Designing a nanobody against a cyanobacterial DUF2288 protein

A phenylalanine on one of the target's strands is the landmark of this site. Beside it lies a patch of isoleucines, bordered by loops carrying polar and charged residues. The target is a DUF2288 domain-containing protein from an unclassified cyanobacterium, and its sequence here may be just one domain. The binder is a nanobody of 112 residues.

Target: MSDLKTQLQEQIAEIDWKDLIPHAQRDVIIVVHDNLDLIEVANAIALNDTKTIENLISEQLIQKPNTEQLSQWNSQPTTQFQTVIVQPFVLIKNCQ

Starting nanobody: EVQLVESGGGLVQAGGSLRLSCVASGITSPSLVMAWYRQPPGNERDWVATIFAALPFYADSVKGRFTVSRDNAKNTLYLQMNSLEPEDTATYYCWDRHNEIWGQGTLVTVSS

Modelled complex:
Amino acid sequence: MSDLKTQLQEQIAEIDWKDLIPHAQRDVIIVVHDNLDLIEVANAIALNDTKTIENLISEQLIQKPNTEQLSQWNSQPTTQFQTVIVQPFVLIKNCQ
Amino acid sequence: EVQLVESGGGLVQAGGSLRLSCVASGITSPSLVMAWYRQPPGNERDWVATIFAALPFYADSVKGRFTVSRDNAKNTLYLQMNSLEPEDTATYYCWDRHNEIWGQGTLVTVSS
Repeated sequence: MSDLKTQLQEQIAEIDWKDLIPHAQRDVIIVVHDNLDLIEVANAIALNDTKTIENLISEQLIQKPNTEQLSQWNSQPTTQFQTVIVQPFVLIKNCQ
Repeated sequence: EVQLVESGGGLVQAGGSLRLSCVASGITSPSLVMAWYRQPPGNERDWVATIFAALPFYADSVKGRFTVSRDNAKNTLYLQMNSLEPEDTATYYCWDRHNEIWGQGTLVTVSS
């Protein structure tokens, strides 16, 4: 088992949108599609897996928050997200 | 050995434009995350822009005026700076997250 994946798993937290707003204002949020494993995406970024990440971006499975998402979450600030940090980014995935 | 070399700085009038380049050498694979920082005279180094693969991120002070981009075939990171203001005067540094290295910087001076 990779030490990096274990460290990332231990870092995962469920965070309300209201507590993520400062990160959104600093433009560091990456939104991960519900179908993806947040830890696998975080691990790929940390290991500099360029092909995997470029493919996910081209398929719009990871992206910056768009205007409609931000408006919706700002109006529902208790919306919860799984969250993990891969400096300088904050990766979020809707808990559903 | 991985090295980053910035170029394109100089003296420019307020309202003008400059394009900075940062060439990476000695790399085996492109870094997913590269960034531009700047250090105004007598101040700390401030974040300017980051590129994550092809996704750009910007500090509020430069949004709409600066554009970060990259050309992986040339191992080059760019910063297009438009509508320059005297407050943009700084030494601009390129940063590579994966290799954890900085360039030596290129000076931009914006005169009124």

All structures and outcomes here are computed, not measured: each complex is predicted and then scored at its interface. Residues are numbered sequentially along each chain, without an antibody numbering scheme.

At the start, the binder's CDR1 meets target Asn48 and the nearby helices, CDR2 covers the isoleucines and the landmark Phe89, and CDR3 reaches Gln87 and Asn48. Each round makes one change to the running best, initially the starting nanobody.

Round 1. What happens when binder Phe52, in CDR2, is changed to Asn?

Result: The design scores far below the running best. Phe52 rests against target Ile30, Ile45, Ile53, Ile57, Ile62 and Phe89, whereas Asn keeps only Phe89. Binder Pro30 also loses its backbone hydrogen bond to target Asn48. A small polar amide probably cannot fill this greasy hollow.

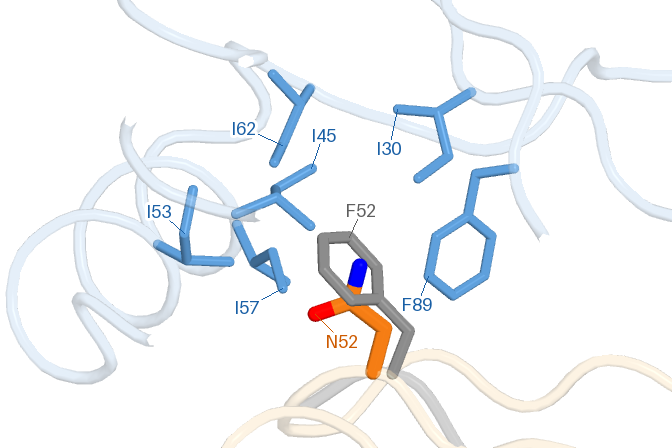
Phe52 to Asn, with the old side chain in gray, the new one in orange and target residues, including Ile30, Ile45, Ile53 and Phe89, in blue. Here and below, any dashes link polar atoms that lie close in one sampled model; the discussion ignores those that don't recur across predictions.

Round 2. How does binder Phe52 to Tyr fare?

Result: By the model, it is much less likely to bind. The complex cannot be placed reliably, so there are no new contacts to compare. Plausibly the added hydroxyl finds neither room nor a partner among the target's isoleucines.

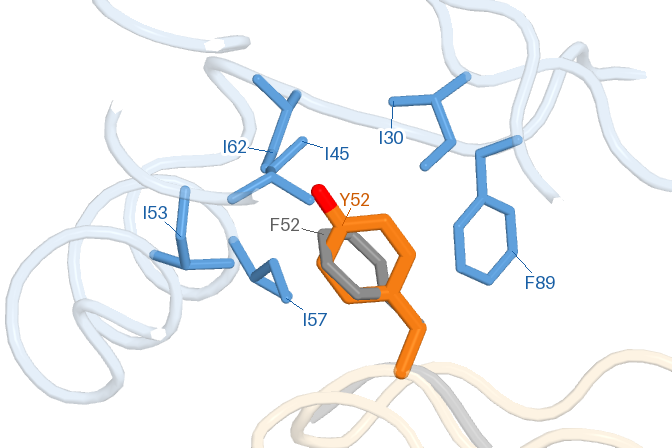
Phe52 to Tyr, shown with target Ile30, Ile45, Ile53, Ile57, Ile62 and Phe89.

Round 3. What does Phe57 to Leu do in the binder's CDR2?

Result: It scores below the running best. Phe57 lies against target Asp27, Ile30, Lys64 and Phe89, and Leu holds all of these except Ile30. Binder Leu55 also shifts from target Ile57 to Lys64. Leu is hydrophobic but seems to lack the ring's reach.

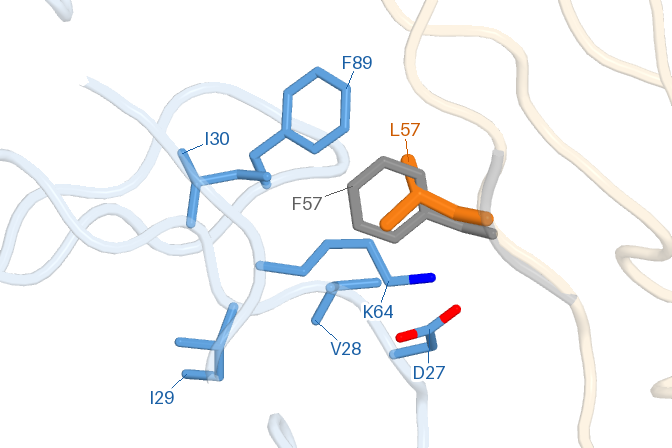
Phe57 to Leu, beside target Asp27, Ile30, Lys64 and Phe89.

Round 4. In CDR1, what follows from binder Leu32 to Arg?

Result: The model rates binding less likely. Leu32 nestles against target Ile45, Thr50 and Ile53, with a backbone hydrogen bond to Asn48. Arg loses Ile45, keeps the rest and forms a salt bridge with target Glu54, while binder Ser29 gains a hydrogen bond to Asn48. These polar gains apparently do not repay the loss of a compact hydrophobic side chain.

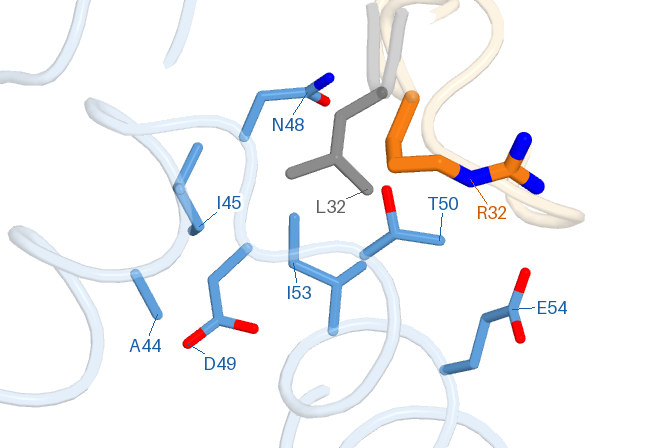
Leu32 to Arg, with target Ile45, Asn48, Thr50, Ile53 and Glu54.

Round 5. And binder Leu32 to Asn?

Result: This scores below the running best. Asn keeps the backbone bond, leans on target Asn48 and adds hydrogen bonds to it and to the Ile45 backbone. Binder Val33 picks up target Pro88. But the packing against Ile45, Thr50 and Ile53 is gone, again suggesting that nonpolar fit matters more here than extra polar bonds.

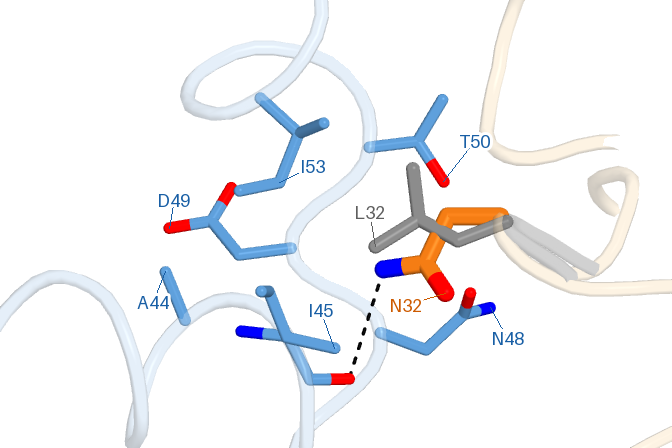
Leu32 to Asn, with target Ile45, Asn48, Thr50 and Ile53.

Round 6. What is the effect of binder Leu55 to Asp, in CDR2?

Result: The design is less likely to bind, by the model. Leu55 sits against target Ile57, which Asp only grazes. A short, charged side chain is probably poor cover for that hydrocarbon surface.

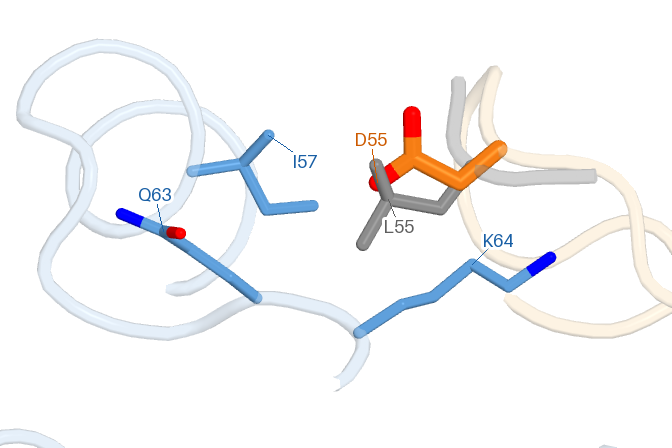
Leu55 to Asp, near target Ile57, Gln63 and Lys64.

Round 7. How does the site respond to binder Phe57 to Tyr?

Result: The design scores far below the running best. Tyr retains target Asp27, Lys64 and Phe89 but trades Ile30 for Val28. The hydroxyl may push the ring away from Ile30, though so modest a shift does not fully explain so large a drop.

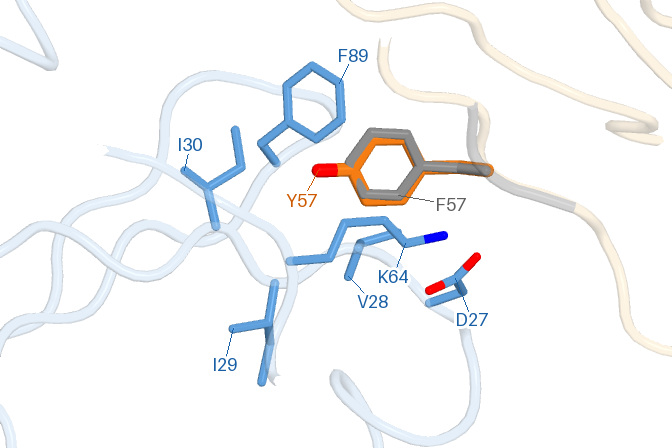
Phe57 to Tyr, among target Asp27, Val28, Ile30, Lys64 and Phe89.

Round 8. In CDR3, what comes of binder Arg97 to Leu?

Result: It scores below the running best. Arg97 donates a hydrogen bond to the backbone of target Gln87. Leu has no side-chain donor and hardly reaches that residue, which likely accounts for the loss.

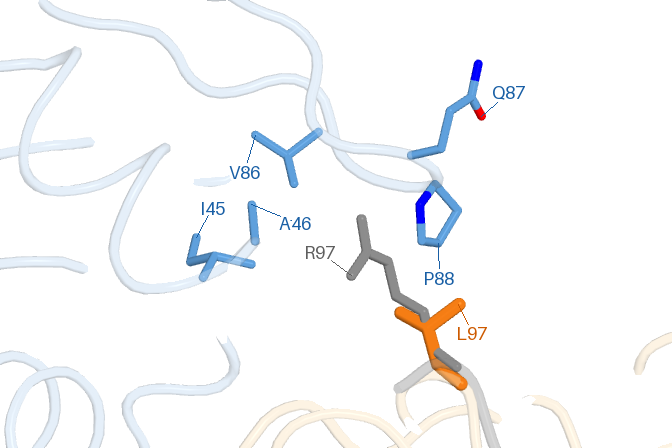
Arg97 to Leu, near target Val86, Gln87 and Pro88.

Round 9. What about binder Phe57 to Val?

Result: Binding becomes much less likely in the model. Val touches only target Asp27, giving up Ile30, Lys64 and Phe89, and binder Tyr58 loses its backbone hydrogen bond to Asp27. Val appears too short to span the space the ring fills.

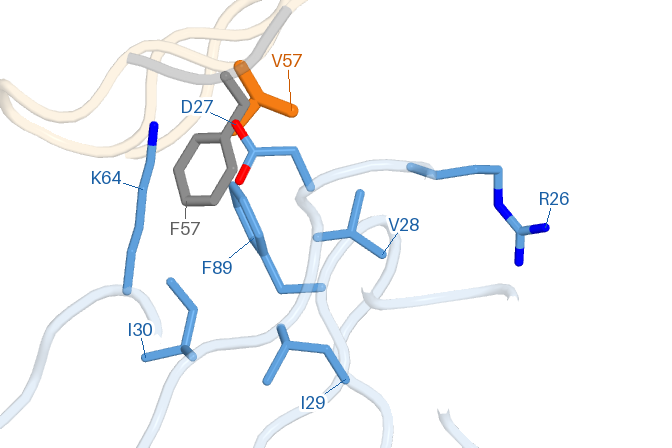
Phe57 to Val, with target Asp27, Ile30, Lys64 and Phe89.

Round 10. Where does binder Phe57 to Asp leave the design?

Result: It scores far below the running best. Of the ring's partners Asp keeps only target Asp27, bringing negative charges close together. Binder Tyr58 loses its bond to Asp27, and binder Thr50 leaves target Phe89. Repulsion probably compounds the lost packing.

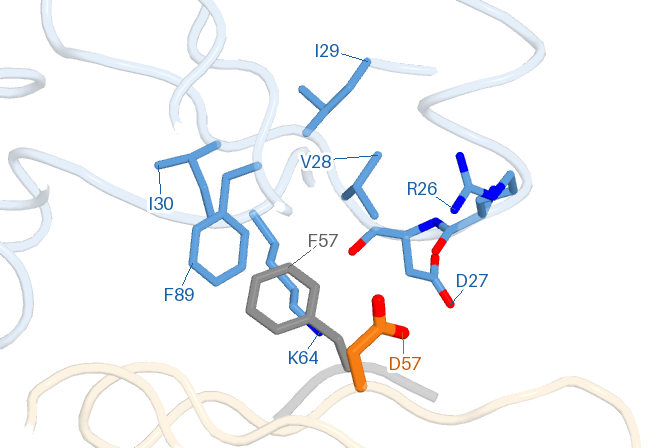
Phe57 to Asp, with target Asp27, Ile30, Lys64 and Phe89.

Round 11. What does binder His98 to Gln do in CDR3?

Result: It scores about level with the running best and is not adopted. Gln rests on target Asn48 as His does, so these similarly sized polar side chains seem to do the same job.

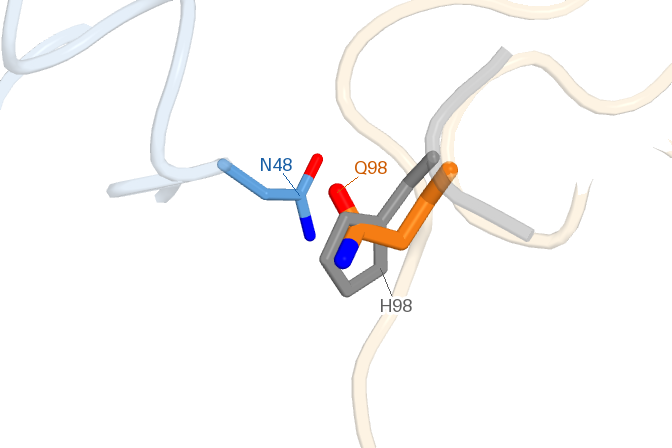
His98 to Gln, next to target Asn48.

Round 12. How does binder Pro56 to Gly, in CDR2, turn out?

Result: It scores above the running best, and Gly56 is carried forward. Both residues make a backbone hydrogen bond to target Lys64, so the contacts do not explain the gain. Proline restricts the backbone, and glycine may let the loop settle more comfortably.

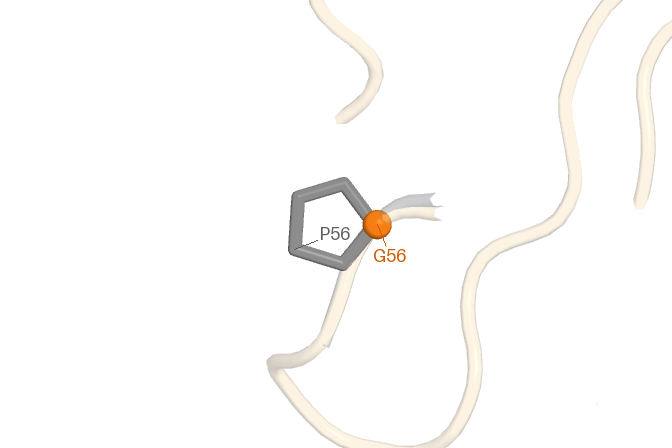
Pro56 to Gly, with no target residue near enough to be drawn.

Round 13. With Gly56 in place, what happens with binder Arg97 to Trp?

Result: The model finds it much less likely to bind. Trp lies against target Val86 and gives up the bond to the Gln87 backbone. Elsewhere, binder Pro30 gains a backbone hydrogen bond to target Thr50, and binder Phe57 touches target Val28. The bulky ring may nudge the whole nanobody, without replacing what Arg provides.

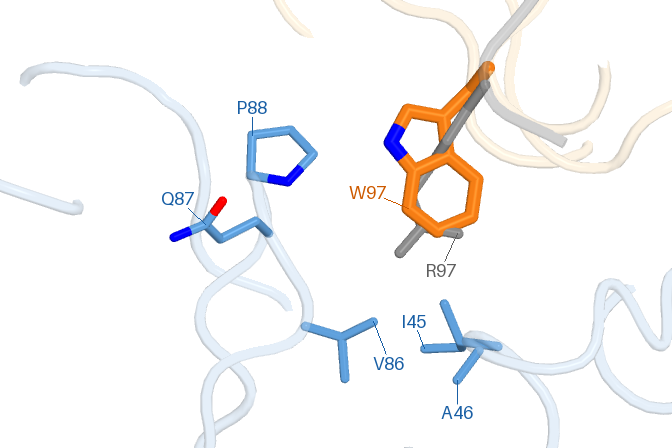
Arg97 to Trp, beside target Val86, Gln87 and Pro88.

Round 14. What is the outcome of binder Leu55 to Ala?

Result: The design scores far below the running best. In that design Leu55 contacts target Ile57 and Gln63, while Ala makes no consistent contact. Together with the Asp variant, this suggests that the position needs hydrophobic length.

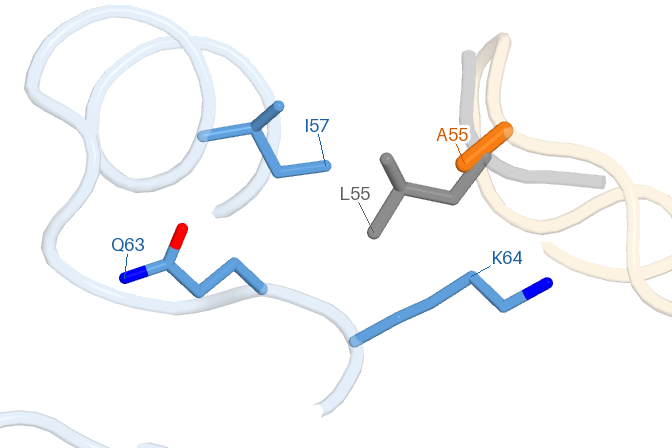
Leu55 to Ala, near target Ile57, Gln63 and Lys64.

Round 15. What follows from binder His98 to Tyr?

Result: By the model, the design is more likely to bind, and Tyr98 joins Gly56 in the running best. Tyr still rests on target Asn48 and adds a hydrogen bond to the backbone of target Ile45, which neither His nor Gln makes. Binder Leu32 meanwhile moves its packing from Ile45 to Asn48. The longer reach of the Tyr hydroxyl is the likely source of the gain.

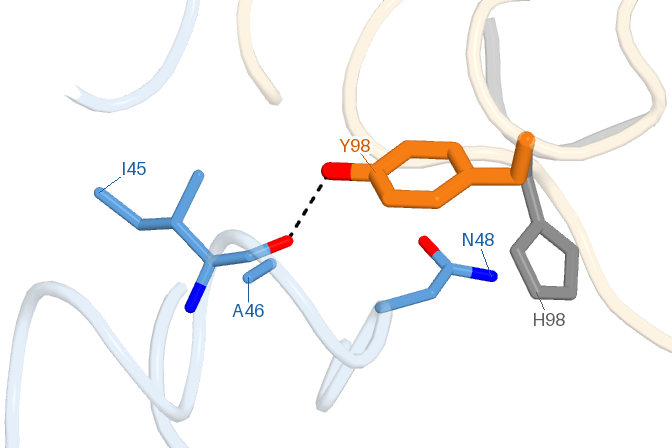
His98 to Tyr, with target Ile45, Ala46 and Asn48.

Round 16. In CDR2, how does binder Tyr58 to Gly compare?

Result: It scores below the running best. The backbone hydrogen bond to target Asp27 survives, but neighboring binder Phe57 loses target Ile30. The Tyr side chain may help indirectly, steadying the backbone that positions Phe57.

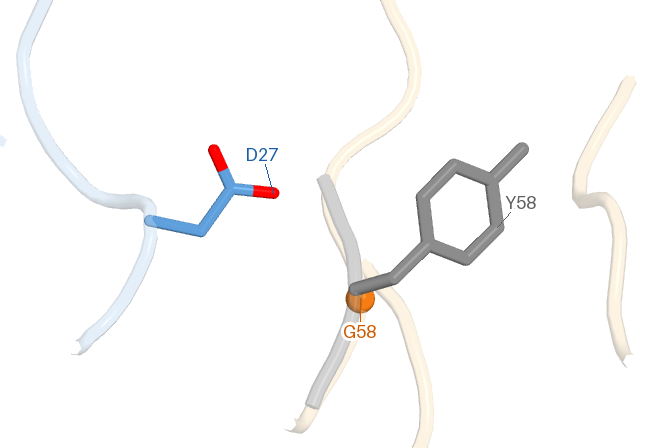
Tyr58 to Gly, next to target Asp27.

Round 17. What does binder Ser31 to Thr do in CDR1?

Result: The model sees little difference, and Ser31 stays. Ser only brushes target Asn48 and Thr settles against it, but binder Pro30 loses its backbone bond to the same residue. The two effects may cancel.

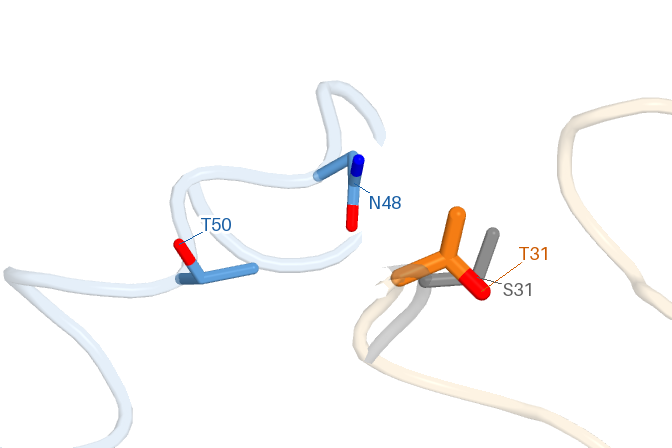
Ser31 to Thr, near target Asn48 and Thr50.

Round 18. How does binder Arg97 to Lys fare?

Result: It scores about the same as the running best, which keeps Arg. Lys preserves the hydrogen bond to the target's Gln87 backbone. Set against Leu and Trp, this suggests that a long, flexible, positively charged donor is what counts.

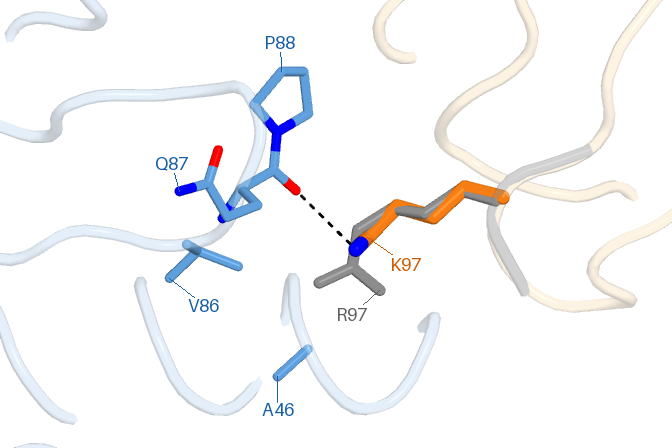
Arg97 to Lys, beside target Val86, Gln87 and Pro88.

The best design overall carries Pro56 to Gly and His98 to Tyr. It scores above the starting nanobody, and its interface is predicted with confidence.

Final nanobody: EVQLVESGGGLVQAGGSLRLSCVASGITSPSLVMAWYRQPPGNERDWVATIFAALGFYADSVKGRFTVSRDNAKNTLYLQMNSLEPEDTATYYCWDRYNEIWGQGTLVTVSS

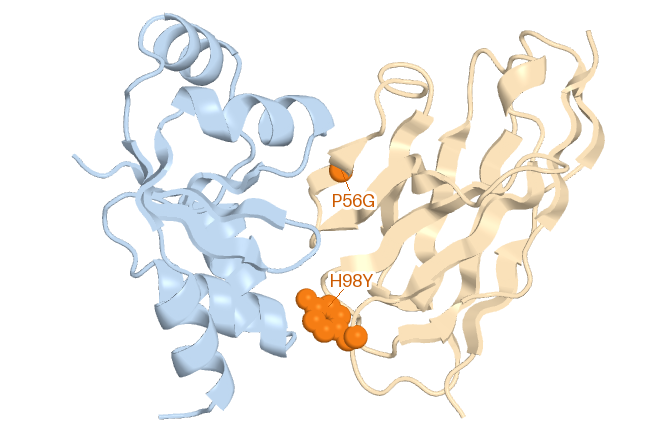
The whole final complex, with the target in pale blue, the binder in pale orange and the side chains that differ from the start as orange spheres.

For this target, the predictions favor a hydrophobic core supplied mainly by CDR2. That means Phe at binder position 52 among the target's isoleucines, Phe at 57 reaching target Ile30 and Phe89, and Leu at 55 over target Ile57. In CDR1, they favor Leu at 32 against target Thr50 and Ile53.

Around that core, they favor hydrogen bonds to the target's backbone, from binder Arg or Lys at 97 to Gln87 and from binder Tyr at 98 to Ile45. Gly is preferred to Pro at binder position 56 and Tyr to Gly at 58, while 31 accepts Ser or Thr.

The predictions argue against shrinking the core side chains or making them polar, even by adding one hydroxyl to either Phe. They also disfavor a negative charge beside target Asp27, Leu or Trp at binder position 97, and trading the packing of binder Leu32 for a salt bridge or extra hydrogen bonds.